The starting design is an antibody Fv modelled against NADH oxidase from a Flavobacteriales bacterium, with loops from both VH and VL resting on a largely helical surface.

Target sequence: MTAEELKNKIDKKSNIQIIDLREEYEFEDGSICNTNIPMGEVINRLHEINNKGEVVMFCKSGKRSKSMVFMLQKKFGLKHIQQLEGGYEAWCENN

Starting design: VH: QVQLQESGPGLVAPSQSLSITCTVSGFSLTRYQVNWVRQPPGKGLEWLGMIAENGSTKYNSALKSRLSISKDNSKSQVFLKMNSLHTDDTARYYCARGDEDNLDYWGQGTTVTVSS VL: DIVLTQSPASLSASVGETVTITCRASGNVYLNNAWYQQKQGKSPQLLVYYLDRLADGVPSRFSGSGSGTQYSLKINSLQPDDFGSYYCQHYESGVITFGGGTKLEIK

All structures and binding effects here are computed, not measured. Numbering runs sequentially along each chain, and residues without a VH or VL label belong to the target.

VH covers the more polar side of the site. VH Gln33, Met50, Ala52 and Glu53 surround Tyr25, and VH Asn54 hydrogen-bonds to Asp29. VH Glu53, Asp99 and Glu100 form salt bridges with Lys60, Lys63 and Arg64 respectively, while VH Arg31 pairs with Glu89. On the more hydrophobic side, VL Leu31 lies against Met39, Ser67, Met68 and Met71, and VL Tyr30 against Ile43.

Is VH Asn102Leu affinity-enhancing, affinity-reducing or neutral toward the target?

Prediction: Affinity-enhancing. The asparagine, in CDR-H3, has no consistent contact with the target, and the leucine only grazes Lys63. Next door, however, VH Asp101 no longer sits close to the like-charged Glu23, so the benefit may come from a loop adjustment that eases repulsion. This design becomes the reference, the best so far, on which further mutations are made and judged.

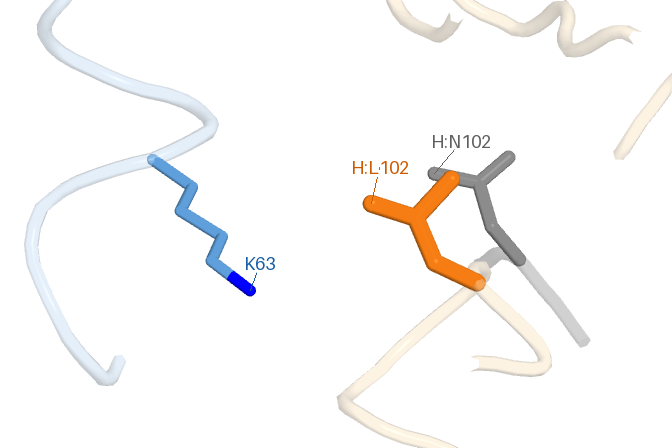
VH Asn102Leu beside Lys63, with the old side chain in gray, the new one in orange and the target's residues in blue. Only one of the repeated predictions is pictured each time, with dashes for its possible hydrogen bonds; the text counts only contacts that most of the models share.

Could you tell me whether VL Tyr50Phe/Ser93Pro tends to improve or spoil binding?

Prediction: It tends to spoil it, badly. In the reference, VL Tyr50 lies against Met39, Lys63, Arg64 and Ser67, and VL Ser93 just reaches Glu23. The mutant cannot be placed reliably on the target, leaving no new contacts to read. Losing the tyrosine hydroxyl or constraining CDR-L3 with proline could each be responsible.

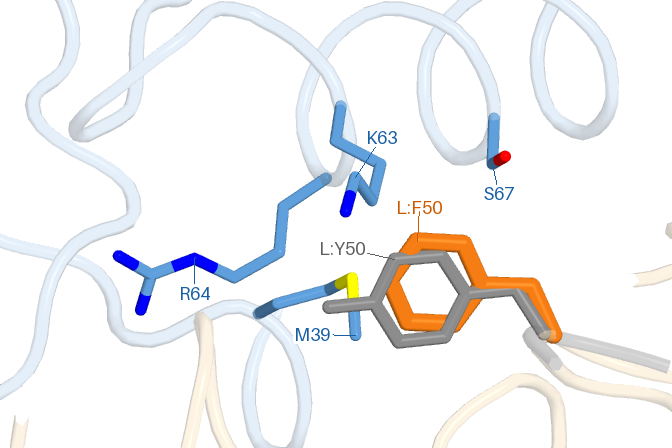
VL Tyr50Phe with Met39, Lys63, Arg64 and Ser67.

Is VL Asn32Trp/Ser93Lys harmful or helpful?

Prediction: Very harmful, apparently. The tryptophan presses against Met39 and Gly40, which the asparagine only brushes, and the lysine gives up the serine's light contact with Glu23. VH Asn54 gains packing against Tyr25, but VL Leu31 loses Met68. The bulky ring may disturb the neighbouring hydrophobic fit, though its effect cannot be separated from the lysine's.

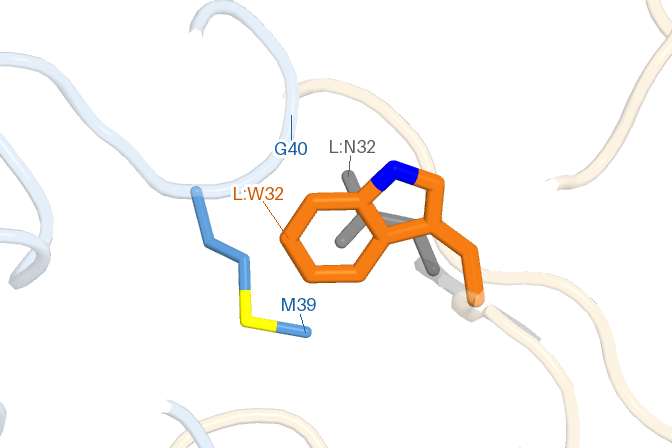
VL Asn32Trp with Met39 and Gly40.

Does binding to the target drop with VL Tyr30Val?

Prediction: No, it holds about steady. Valine rests against Ile43 as tyrosine does, suggesting that a small hydrophobic side chain is enough for this contact. The reference keeps its tyrosine.

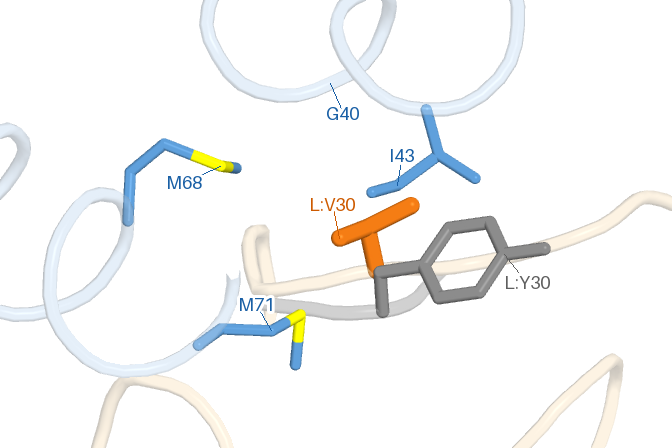
VL Tyr30Val with Gly40, Ile43, Met68 and Met71.

Which category fits VH Asp101Val/VL Arg53Tyr: affinity-enhancing, affinity-reducing or affinity-neutral?

Prediction: Strongly affinity-reducing. At VH 101, a faint contact with Met39 gives way to an equally faint one with Arg64. At VL 53, tyrosine removes a positive charge near Lys66, but replaces the arginine's hydrogen bond to Ser67 with simple packing. That bond may be worth more than the relief from repulsion, although the valine could share the blame.

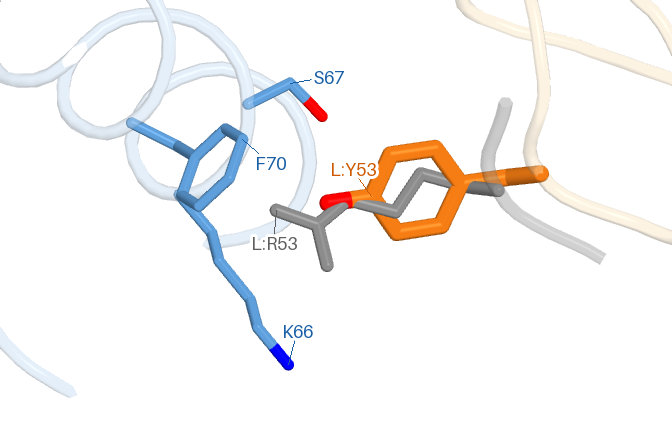
VL Arg53Tyr with Lys66, Ser67 and Phe70.

How would you classify VH Tyr32Trp/Asp99Trp: affinity-enhancing, affinity-reducing or neutral?

Prediction: Affinity-reducing, by a wide margin. In the reference, VH Asp99 forms salt bridges with both Lys60 and Lys63, while VH Tyr32 skims Lys60. No dependable bound arrangement emerges for the mutant. Tryptophan cannot replace the aspartate's charge, and two large rings may be hard to accommodate, but both explanations are inferences from the old contacts.

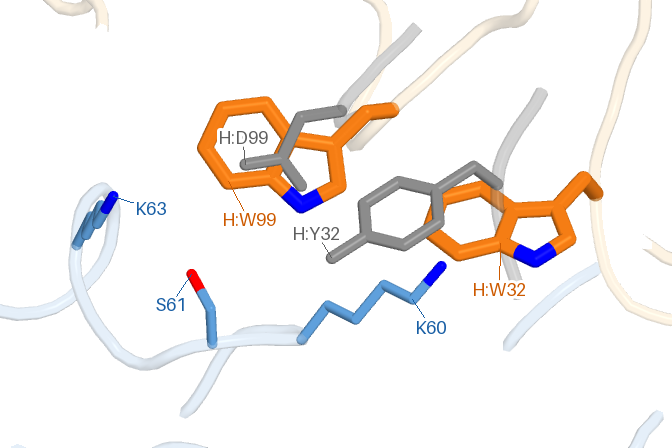
VH Tyr32Trp/Asp99Trp with Lys60, Ser61 and Lys63.

Would you say VH Asp99Gln/VL Tyr49Asp tends to improve or spoil binding?

Prediction: It tends to spoil it severely. The glutamine loses both lysine salt bridges and makes only slight contact with Ser61. The new aspartate in the VL framework does pair with Lys63, which the tyrosine hardly reaches, but this seems a poor substitute. Elsewhere, VH Glu53 loses its hydrogen bond to Tyr25, VH Asp101 again approaches Glu23, and VL Arg53 sits near Lys63 instead of Lys66. Where the binder places its negative charge probably matters, since the net charge is unchanged.

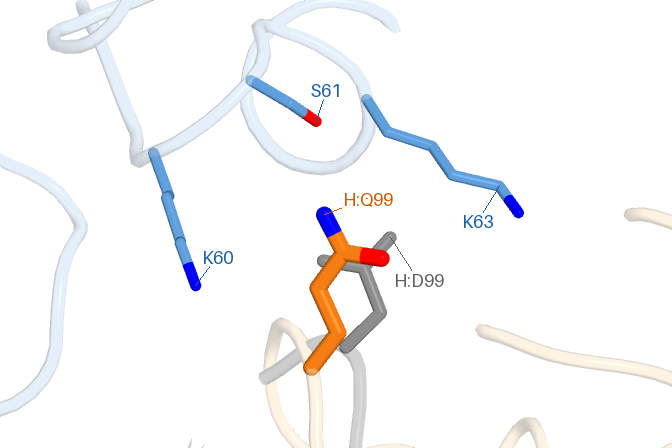
VH Asp99Gln with Lys60, Ser61 and Lys63.

Is VH Asn54Gly harmful or helpful?

Prediction: Harmful, apparently. The asparagine both hydrogen-bonds to Asp29 and leans against it, whereas glycine, lacking a side chain, scarcely meets it. VH Met50 and Asp101 gain contacts with Tyr25, but VH Glu53 loses its bond there. Glu23 also loses the packing of VL Tyr91 and has the acidic VH Asp101 close by again. The cost plausibly reflects both the missing amide and this wider rearrangement.

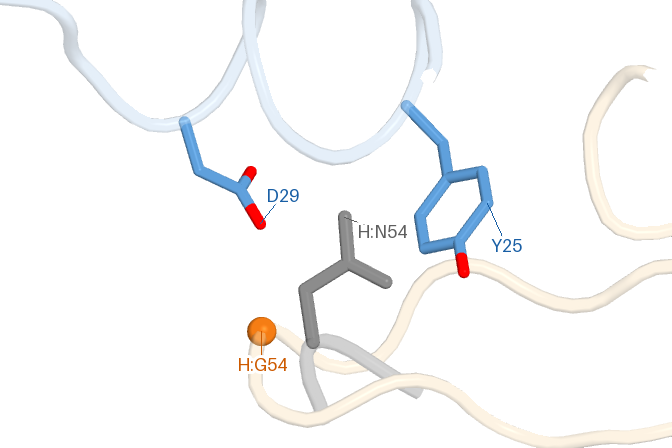
VH Asn54Gly with Tyr25 and Asp29.

With VL Arg53Leu, does binding drop?

Prediction: Yes, it drops. Leucine removes the like charge near Lys66 but cannot hydrogen-bond to Ser67, which it only brushes. As a lone mutation, it supports the idea that the arginine's polar contact outweighs its awkward charge.

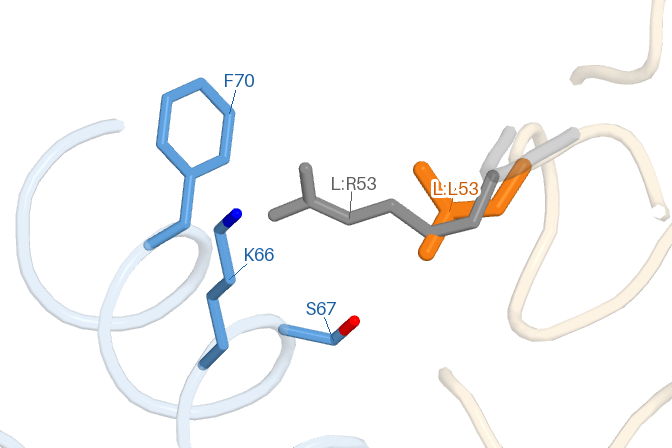
VL Arg53Leu with Lys66, Ser67 and Phe70.

Where does VH Glu53Asp/VL Arg53Gln belong: affinity-enhancing, affinity-reducing or affinity-neutral?

Prediction: Affinity-reducing. VH Glu53 hydrogen-bonds to Tyr25 and pairs with Lys60, though it lies near the acidic Glu26. Aspartate, one carbon shorter, keeps no stable contact at all. In VL, glutamine is polar but fails to preserve the bond to Ser67. Both replacements may lack the necessary reach, and their separate costs are unknown.

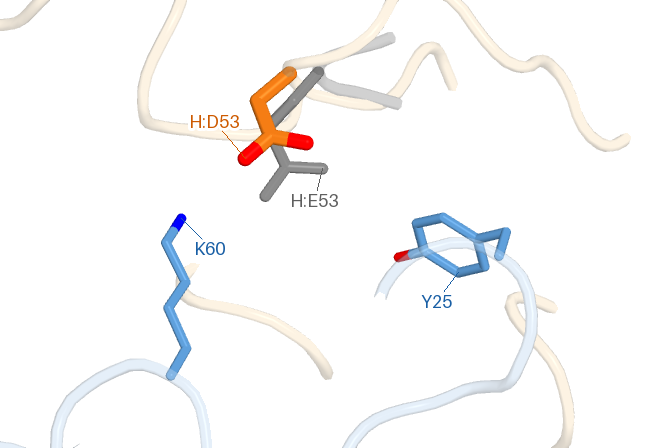
VH Glu53Asp with Tyr25 and Lys60.

Is VH Tyr32Trp alone affinity-enhancing, affinity-reducing or neutral?

Prediction: Sharply affinity-reducing. Either ring makes only marginal contact with Lys60, so the contacts do not explain the loss. The result does show that the earlier double-tryptophan outcome cannot simply be assigned to losing VH Asp99.

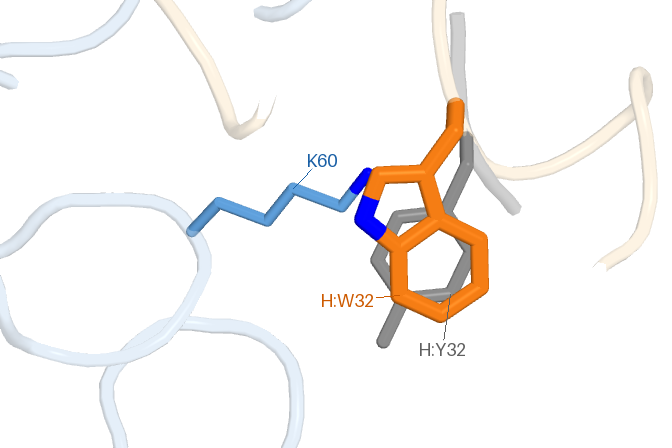
VH Tyr32Trp with Lys60.

Could you tell me whether VH Ala52Phe/VL Ser93Tyr tends to improve or spoil binding?

Prediction: It tends to spoil it. Phenylalanine sits against Tyr25, as alanine already does. The tyrosine exchanges a slight contact with Glu23 for packing and a hydrogen bond with Glu41. These contacts give no clear reason for the decline, though one or both larger side chains may strain the fit.

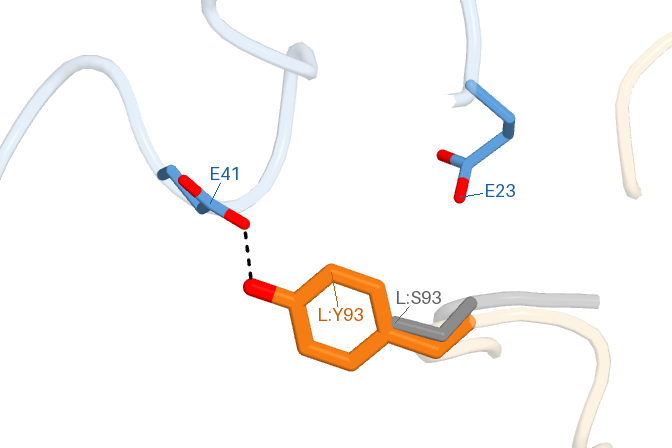
VL Ser93Tyr with Glu23 and Glu41.

Is VH Glu53Met harmful or helpful?

Prediction: Neither, apparently. Methionine gives up the hydrogen bond to Tyr25 and the salt bridge with Lys60, but also removes the negative charge near Glu26. It lies along Tyr25 and Glu26, and VH Met50 gains packing against Tyr25. The losses and gains seem to cancel, and the reference is unchanged.

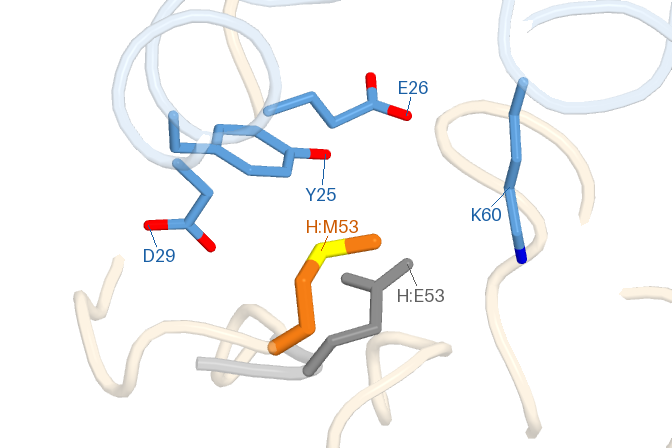
VH Glu53Met with Tyr25, Glu26, Asp29 and Lys60.

Does binding drop with VH Asp101Asn/Leu102Ile?

Prediction: No, it climbs. Where the aspartate only grazes Met39, asparagine hydrogen-bonds to Glu23. Isoleucine loses the leucine's faint contact with Lys63, while VH Glu100 now settles against that lysine. A neutral amide that donates a hydrogen bond should suit Glu23 better than another acid, though the isoleucine may also help by shaping the loop. Both mutations pass into the new reference.

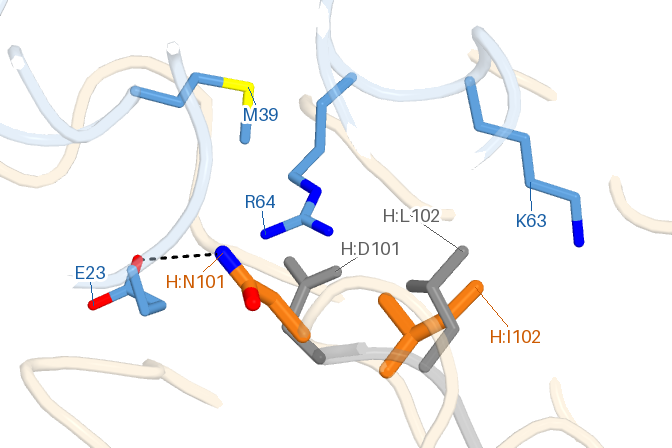
VH Asp101Asn/Leu102Ile with Glu23, Met39, Lys63 and Arg64.

Which category fits VH Gln33Glu/VL Tyr30Val: affinity-enhancing, affinity-reducing or affinity-neutral?

Prediction: Affinity-enhancing. The glutamate keeps the glutamine's hydrogen bond to Tyr25 and adds packing there, despite lying near Glu26. The valine meets Gly40 as well as Ile43. VH Glu100 gains hydrogen bonds to the backbone of Gly62 and Lys63, and VH Met50 comes against Tyr25, while the bonds from VH Glu53 to Tyr25 and VH Asn54 to Asp29 disappear. The valine alone makes little difference in an earlier reference, which hints at a role for the glutamate or the combination without proving it. Both are kept.

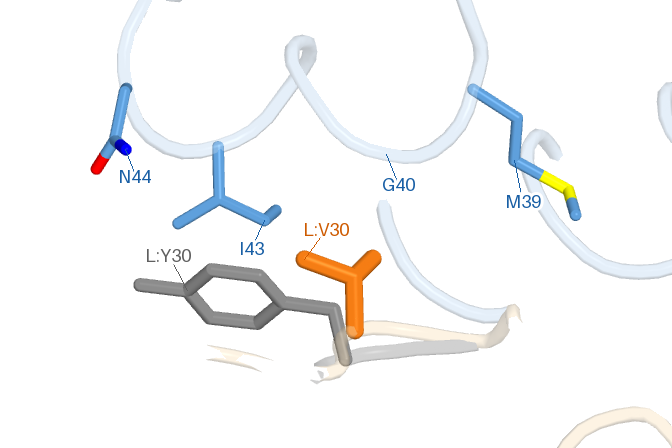
VL Tyr30Val with Met39, Gly40, Ile43 and Asn44.

The best design overall carries VH Gln33Glu/Asp101Asn/Asn102Ile and VL Tyr30Val. Its interface is modelled with confidence, and its predicted binding is far better than that of the starting design.

Final design: VH: QVQLQESGPGLVAPSQSLSITCTVSGFSLTRYEVNWVRQPPGKGLEWLGMIAENGSTKYNSALKSRLSISKDNSKSQVFLKMNSLHTDDTARYYCARGDENILDYWGQGTTVTVSS VL: DIVLTQSPASLSASVGETVTITCRASGNVVLNNAWYQQKQGKSPQLLVYYLDRLADGVPSRFSGSGSGTQYSLKINSLQPDDFGSYYCQHYESGVITFGGGTKLEIK

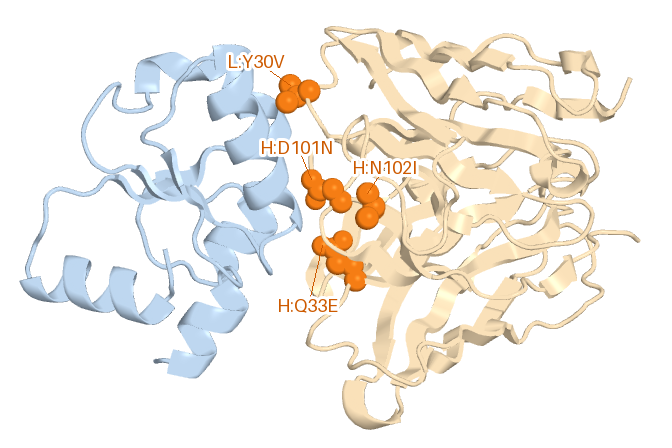
The whole final complex, with the target in pale blue, the binder in pale orange and the side chains that differ from the start as orange spheres.

What does this target want from a binder?

The predictions favor acidic side chains facing the basic stretch from Lys60 to Arg64: VH Asp99 for the two lysines, and VH Glu100 for Arg64 and the backbone leading up to it. Near Glu23 they favor a neutral hydrogen-bond donor at VH 101, accompanied by an aliphatic residue at VH 102. Around Tyr25, the preferred arrangement has glutamate at VH 33, methionine at VH 50, a small residue at VH 52 and a long one, glutamate or methionine, at VH 53. VH Asn54 covers Asp29, and VH Arg31, never varied, pairs with Glu89.

On the VL side, the favored design keeps VL Leu31 and Tyr50 on the methionine-rich patch, a hydrophobic residue as small as valine at VL 30, and VL Arg53 bonded to Ser67. The predictions argue against tryptophan at VH 32, glycine at VH 54 and leucine at VL 53. More tentatively, since the evidence comes from paired mutations, they also discourage removing the charge at VH 99 or adding bulk at VH 52, VL 32 or VL 93, even where the larger side chain makes new contacts.